Scientist: The starting design is a nanobody against a DUF7344 domain-containing protein from Halostagnicola. How does it sit?

Target: MSNDAVDPKVIDAVFDVLCKRDRRYALYFLLEHDRVSIQDLGNVVTGWVKADSSEIGHKDDRDTMVTAFRHRHVPLLIESSLVDYDEATESLSLSPCSDDARSLIERACAEETGA

Nanobody: QVQLQESGGGLVQAGGSLRLSCAASGGFDGLRVIAWFRQAPGKAREFAAGIFLRIRFTDYEDSVKGRFTISRDNAKNTMYLQMNSLKPEDTAVYYCAAVGPNGDYDLDNPEDYNYWGKGTQVTVSS

A model of the two together, with the target as the first chain:
Amino acid sequence: MSNDAVDPKVIDAVFDVLCKRDRRYALYFLLEHDRVSIQDLGNVVTGWVKADSSEIGHKDDRDTMVTAFRHRHVPLLIESSLVDYDEATESLSLSPCSDDARSLIERACAEETGA
Amino acid sequence: QVQLQESGGGLVQAGGSLRLSCAASGGFDGLRVIAWFRQAPGKAREFAAGIFLRIRFTDYEDSVKGRFTISRDNAKNTMYLQMNSLKPEDTAVYYCAAVGPNGDYDLDNPEDYNYWGKGTQVTVSS
């Protein structure tokens, strides 16, 4: 029976992250894939967003998303301790350090995607 | 409160190098981001390079990637911008800017920055 209560600051950070669809989709992809580059993450999320709207994602859409990830989303994901960043490869994976945070992400994924 | 002071600007020939410094009085404690913006004559203030201080994350505006390197020295509470292979297009006033501990941010949105230096002029002659 684990009772390592999550730091209230961590909980606050998790909800801040989860309030934006683009960040949720990034986390959902990282549930299934380890060590994903920022470029690939932005491309995948662009594809999912465009598929949800029945639109075709163009290069400009991907470039805009990748820039948003570099300038805003990726730093926030790292700061929240949800994502581990490898500076040498510029790649991301889910942090191994919080089972409670992972469970919240998995729950959100199941609800949002019907999985 | 944090006060930011830039130094190291000046006149340099194209192809040359300069190193800008930004001293943060009160230190980096409590800051989320420290960054360089630049403003060329008649243009908007634009992001050049930034460091997310609590993690190892830096990013650059596309036109300076590979030529500019941002770094910091925590012991001196100073951020640096090493500018190599300078071009006349790099002529601008360079501003040090920082984001406090509060709120969301977008690295390249100047309205998200709480603290600003007064700027240092960089002039690159052909």
């Amino acid at each position: 029976m684990s009772n390592d209560a999550v730091d209230p600051k961590v909980i606050d950070a998790v909800f801040d992250v989860l309030c934006k669809r683009d960040r949720r989709y990034a986390l959902y992809f990282l549930l299934e894939h380890d060590r994903v580059s920022i470029q690939d993450l932005g491309n995948v999320v662009t594809g999912w967003v465009k598929a949800d709207s029945s639109e075709i994602g163009h290069k400009d859409d991907r470039d805009t998303m990748v820039t948003a990830f570099r300038h805003r989303h990726v730093p926030l994901l790292i700061e929240s301790s949800l994502v581990d960043y490898d500076e040498a490869t510029e790649s991301l994976s889910l942090s191994p350090c919080s089972d409670d945070a992972r469970s919240l992400i998995e729950r959100a994924c199941a609800e949002e995607t019907g999985a | 409160q944090v006060q930011l002071q830039e130094s190291g600007g000046g006149l340099v020939q194209a192809g040359g190098s300069l190193r800008l410094s930004c001293a943060a009085s009160g230190g980096f404690d409590g800051l989320r981001v420290i960054a360089w913006f630049r403003q060329a004559p008649g243009k908007a203030r634009e992001f050049a390079a930034g460091i997310f201080l609590r993690i190892r994350f830096t990013d650059y505006e596309d036109s300076v990637k590979g030529r500019f390197t941002i770094s910091r020295d925590n012991a001196k509470n100073t951020m640096y911008l090493q500018m190599n292979s300078l071009k006349p297009e790099d002529t601008a006033v360079y501003y040090c800017a920082a984001v406090g501990p509060n709120g969301d941010y977008d690295l390249d949105n100047p309205e998200d920055y709480n603290y600003w230096g007064k700027g240092t002029q960089v002039t690159v002659s052909s």

Colleague: Mainly against a helical patch. In CDR2, Phe52, Ile55 and Phe57 gather around target Pro75. CDR3's Leu107 and Asp108 hold target His71, while binder Arg32 and Arg54 form salt bridges with target Glu79. Numbering is sequential along each chain, not an antibody scheme. All structures and binding effects here are computed from modelled interfaces, not measured.

Scientist: With the start as our reference, would Phe57Arg strengthen binding?

Colleague: No, it is predicted to weaken it greatly. The phenylalanine lies against target Ile38, Arg70, Val74, Pro75 and Tyr85, and the mutant has no reliable placement. A positive charge probably suits this largely hydrophobic patch poorly.

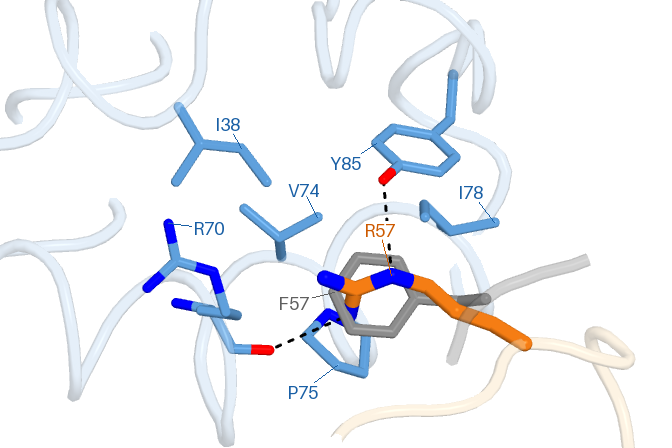
Phe57Arg near target Arg70, Pro75 and Tyr85, with the old side chain gray, the new one orange and target residues blue. Each close-up shows one of several predicted models, with close polar atoms joined by dashes; the text counts only contacts that most of the models share.

Scientist: Which binds more strongly, the reference or Arg56Gly with Asn114Asp?

Colleague: The reference, by a wide predicted margin. Arg56 in CDR2 only grazes target Glu87, and Asn114 in CDR3 has no lasting contact, so the contacts don't explain why the mutant's pose becomes uncertain.

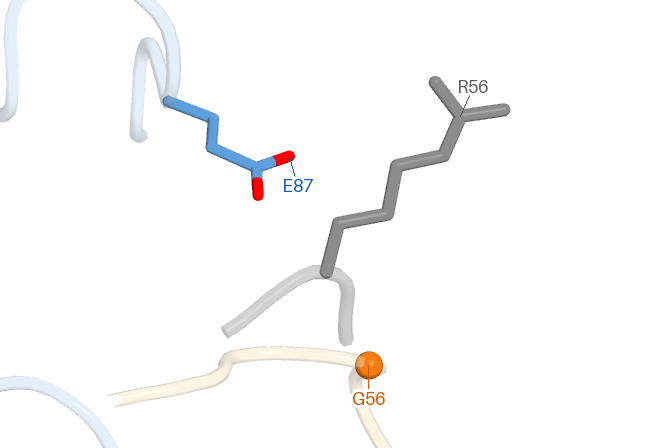
Arg56Gly beside target Glu87.

Scientist: Is Asp106Asn with Leu107Tyr, both in CDR3, an improvement?

Colleague: No, a large predicted step backward, with no dependable pose. Asp106 brushes target His71 and Arg72, while Leu107 rests against His71 and shares a backbone hydrogen bond with it. Tyrosine may fit badly there, but either change could be responsible.

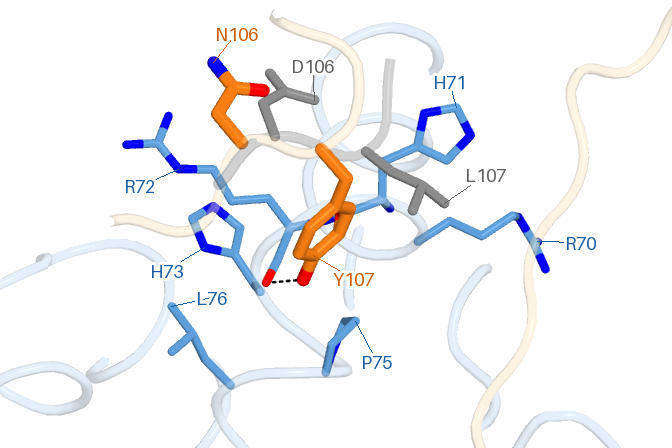
Asp106Asn and Leu107Tyr near target His71 and Arg72.

Scientist: Does Tyr105Ala with Leu107Asp favour binding or disfavour it?

Colleague: The prediction strongly disfavours it, and the placement is uncertain. The pair removes a ring lying on target Pro75 and puts a charge where leucine meets target His71. Their effects can't be separated.

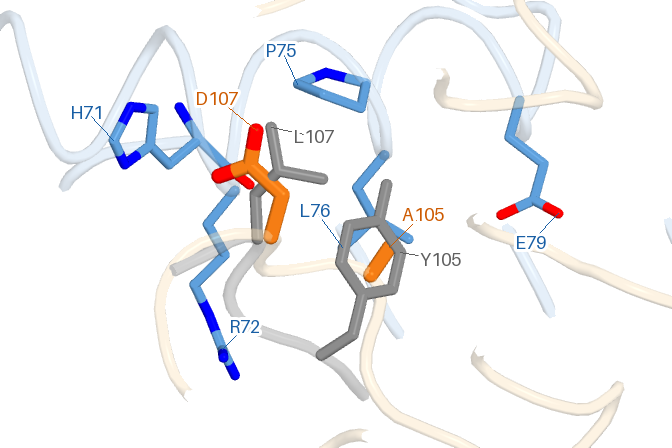
Tyr105Ala and Leu107Asp, overlaid on the reference pose, near target His71 and Pro75.

Scientist: Does Asp106Pro tend to improve or spoil binding?

Colleague: It tends to spoil it in the model, leaving no convincing pose. The aspartate only skims target His71 and Arg72, but proline restricts the backbone and might disturb neighbouring binder Leu107.

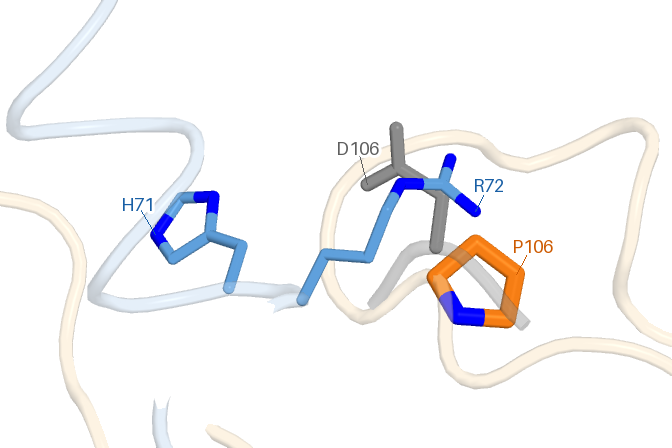
Asp106Pro beside target His71 and Arg72.

Scientist: If the binder carried Phe57Tyr, would binding get stronger?

Colleague: Yes, it is predicted to, and this becomes the reference. The ring stays against target Val74, Pro75 and Tyr85, trades Ile38 for Ile78, and now hydrogen-bonds to the backbone of Arg70. The hydroxyl seems to add a polar anchor while preserving the hydrophobic fit.

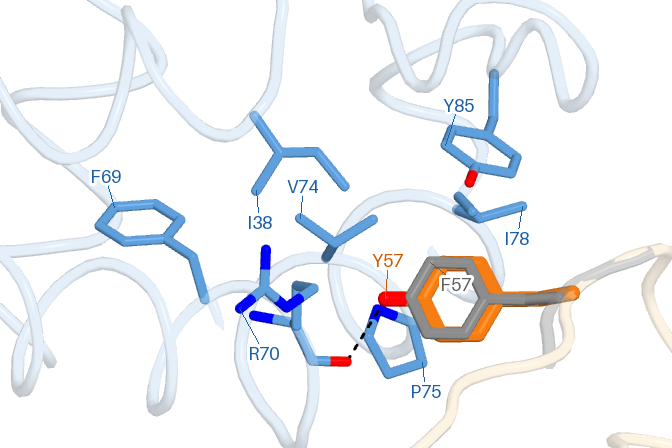
Phe57Tyr among target Arg70, Val74, Pro75, Ile78 and Tyr85.

Scientist: How does Asn109Asp rank against that reference?

Colleague: They look equivalent in the prediction, so the reference stays. Neither side chain at this CDR3 position keeps contact with the target.

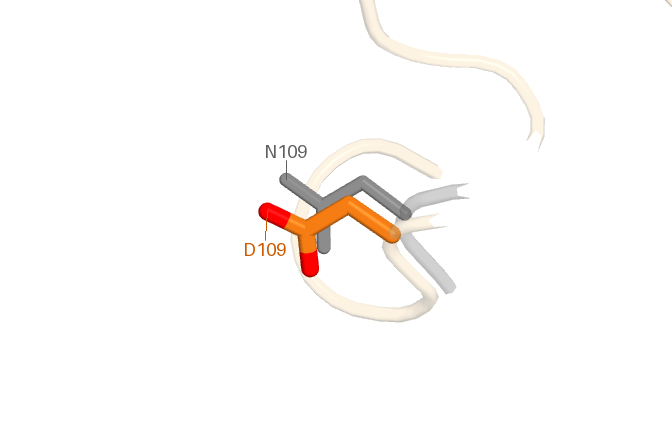
Asn109Asp, with no target residue close enough to draw.

Scientist: Is Tyr57His with Thr58Pro a step forward?

Colleague: No, it is predicted to be far worse, with no settled pose. Histidine is smaller and may not reach the backbone of target Arg70 or cover the hydrophobic patch. Thr58 hardly meets target Glu87, but proline could also distort CDR2.

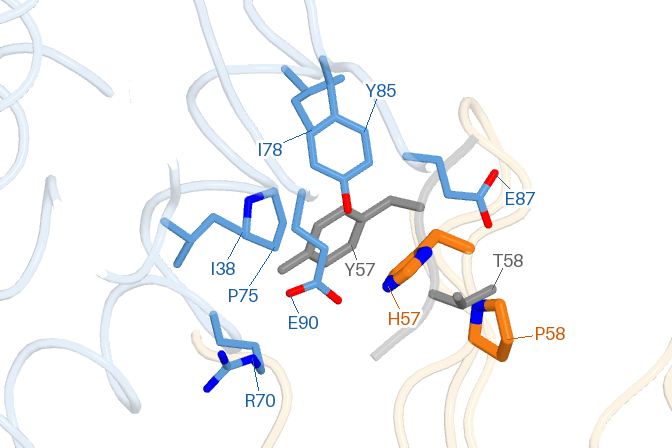
Tyr57His and Thr58Pro near target Arg70, Tyr85 and Glu87.

Scientist: What does Phe52Gln do for binding?

Colleague: The model disfavours it. Glutamine gives up the packing on target Pro75 for a hydrogen bond to Glu79. Salt bridges form from binder Arg54 to target Glu79 and binder Asp106 to target Arg72, while binder Tyr105 loses hold of target Leu76. The polar gains apparently don't repay the lost packing.

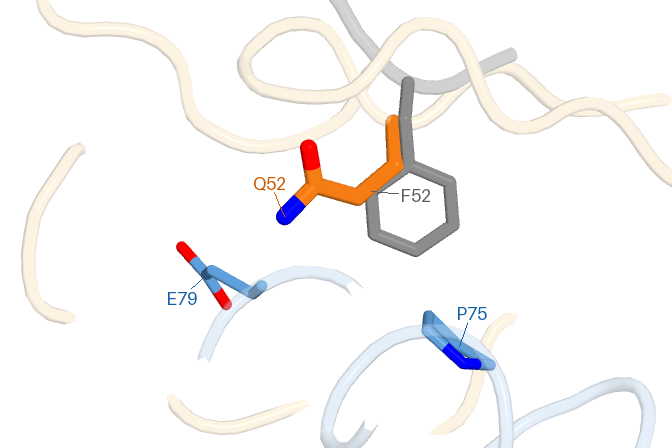
Phe52Gln beside target Pro75 and Glu79.

Scientist: Would Phe52Ser with Tyr57His help or harm?

Colleague: It is expected to harm binding badly, and no trustworthy pose emerges. Both rings on target Pro75 give way to smaller, more polar groups, plausibly stripping away hydrophobic contact.

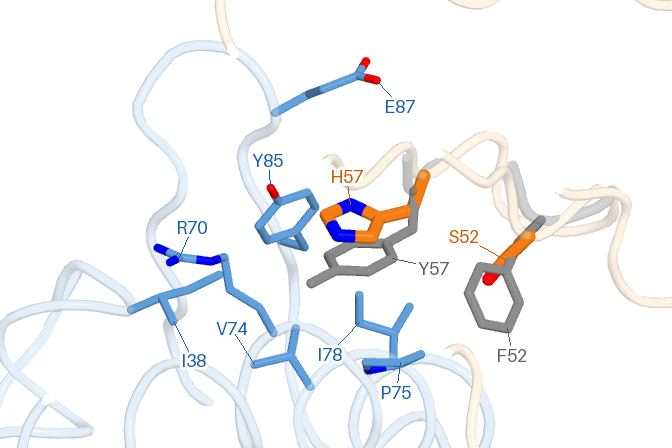
Phe52Ser and Tyr57His, overlaid on the reference pose, near target Arg70 and Pro75.

Scientist: Would Asp59Ala with Pro110Glu make binding stronger?

Colleague: Yes, according to the prediction, and both are carried forward. In CDR2, Asp59 has a salt bridge to target Arg70 and a hydrogen bond to His71; alanine scarcely reaches either. However, binder Tyr57 now leans on Arg70, the backbone of binder Tyr60 bonds to His71, and binder Tyr105 bonds to the backbone of target Arg72. The smaller residue may let the surfaces settle together. Position 110 in CDR3 has no lasting contact either way, but neither change can take sole credit.

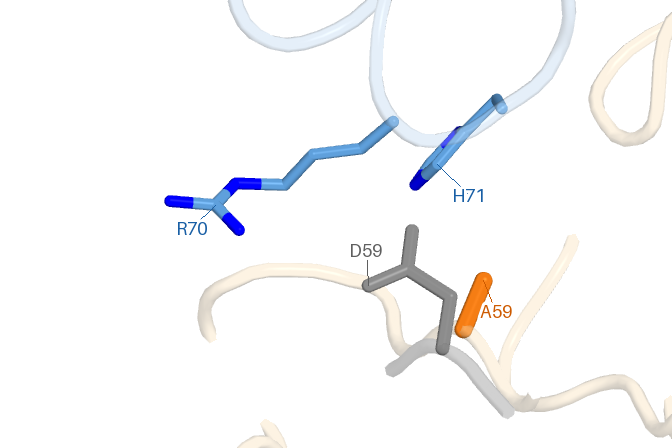
Asp59Ala beside target Arg70 and His71.

Scientist: Which is stronger, this reference or Arg32Phe in CDR1?

Colleague: The reference is predicted to be much stronger. Phenylalanine cannot reproduce the arginine's salt bridge with target Glu79, which may be why the mutant has no reliable placement.

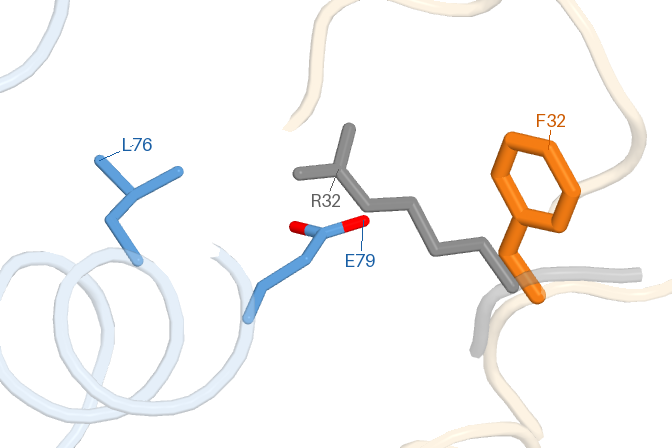
Arg32Phe near target Leu76 and Glu79.

Scientist: Is Phe52Tyr an improvement?

Colleague: No, a predicted step backward. The ring still meets target Pro75, but binder Tyr60 and Tyr105 lose their hydrogen bonds to target His71 and Arg72, and Tyr105 leaves Pro75. Here the hydroxyl finds no target partner and may unsettle its neighbours.

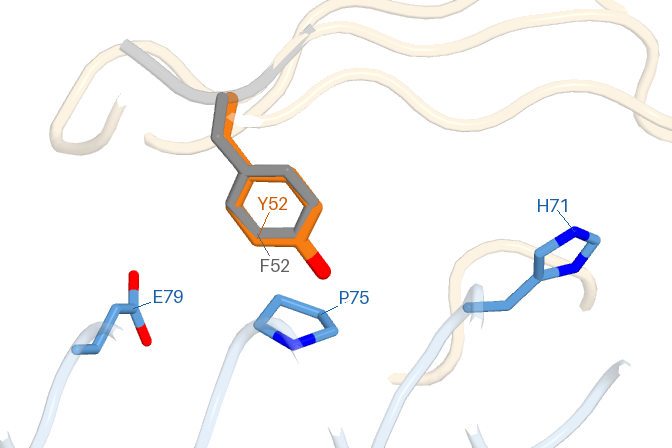
Phe52Tyr near target His71, Pro75 and Glu79.

Scientist: Is Tyr57Asp with Leu107Asn favourable or unfavourable?

Colleague: Strongly unfavourable in the model, with no dependable pose. Small polar groups replace both the ring spanning the target's hydrophobic patch and the leucine on target His71. Either loss could matter.

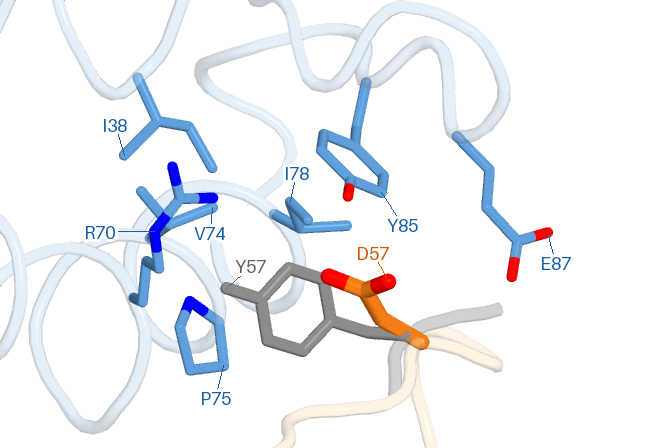
Tyr57Asp, overlaid on the reference pose, near target Arg70, Pro75 and Tyr85.

Scientist: Does Phe52Ile improve or spoil things?

Colleague: It seems to do neither in the prediction, so phenylalanine stays. Isoleucine keeps the contact with target Pro75 and reaches Glu79. Binder Arg54 gains contacts with Glu79, and binder Asp104 pairs with target Arg72, while binder Tyr60 and Tyr105 lose their bonds to target His71 and Arg72. Position 52 appears to need a nonpolar group, though not necessarily a ring.

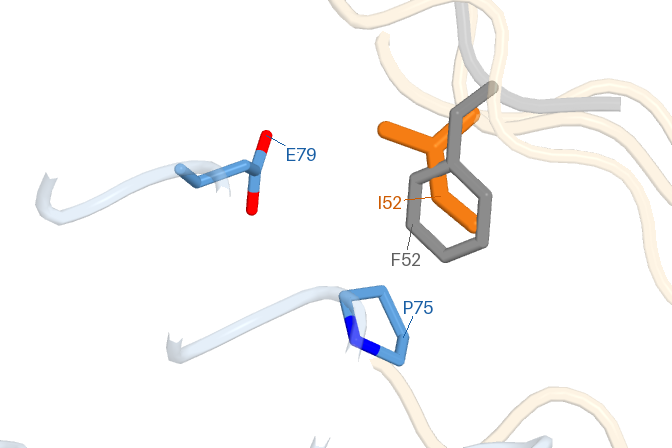
Phe52Ile beside target Pro75 and Glu79.

Scientist: Would Leu107Arg tighten binding?

Colleague: No, it is predicted to weaken it sharply, and the pose is uncertain. This change stands alone, so it gives the clearest hint that target His71 suits a compact hydrophobic neighbour better than a long, charged one.

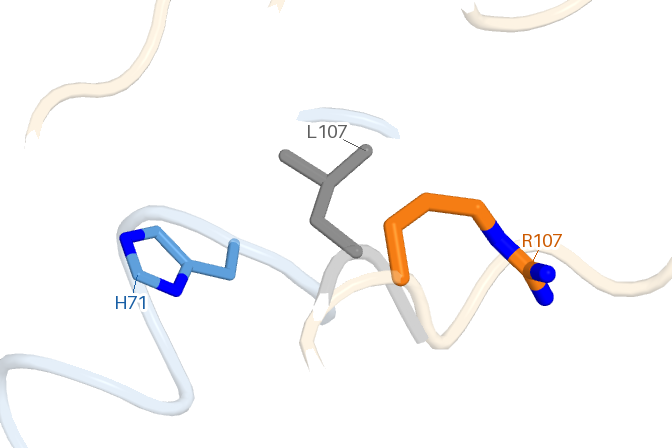
Leu107Arg beside target His71.

Scientist: How does Tyr105Ile rank against the reference?

Colleague: The mutant appears stronger in the model and becomes the reference. Tyrosine lies on target Pro75 and Leu76 and bonds to the backbones of Arg72 and Leu76, whereas isoleucine only grazes His71 and Arg72. The gains come elsewhere: binder Asp104 forms a salt bridge with target Arg23, binder Phe52 reaches target Glu79, and binder Arg54 bonds to that residue's backbone. Removing the ring perhaps lets the loops settle differently.

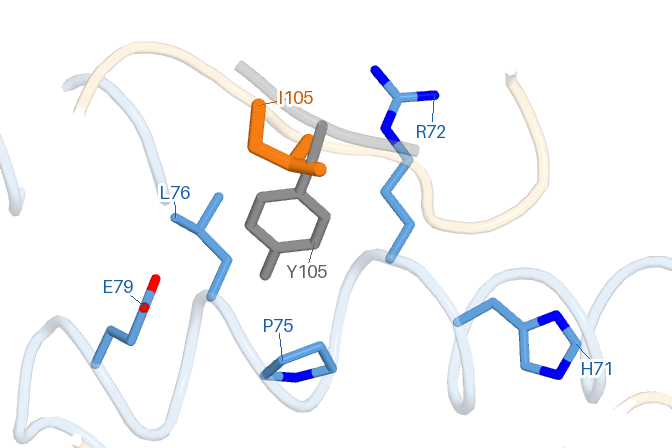
Tyr105Ile near target His71, Arg72, Pro75 and Leu76.

Scientist: Which design is best overall?

Colleague: The one carrying Phe57Tyr, Asp59Ala, Pro110Glu and Tyr105Ile. It has a confidently modelled interface and is predicted to bind far better than the start.

Final design: QVQLQESGGGLVQAGGSLRLSCAASGGFDGLRVIAWFRQAPGKAREFAAGIFLRIRYTAYEDSVKGRFTISRDNAKNTMYLQMNSLKPEDTAVYYCAAVGPNGDIDLDNEEDYNYWGKGTQVTVSS

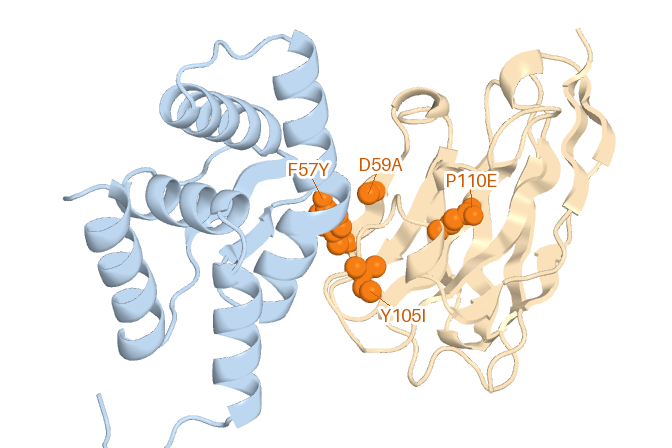
The final complex, with the target pale blue, the binder pale orange and side chains that differ from the start as orange spheres.

Scientist: So what does this target want from a binder?

Colleague: The predictions favour hydrophobic cover around target Pro75, supplied by Ile55, phenylalanine or isoleucine at 52, and tyrosine at 57, which also bonds to the backbone of target Arg70. They favour Leu107 against target His71, alongside binder Phe47 and Asp108, and a positive Arg32 facing target Glu79. Isoleucine is preferred to tyrosine at 105, with binder Asp104 then pairing with target Arg23 and Arg72. Ala59 and Glu110 are supported only as a pair.

They argue against polar groups at 52, arginine at 57 or 107, proline at 106, and giving up Arg32. Small polar residues at 57 and other replacements for Leu107 also look risky, though that evidence comes only from double mutants.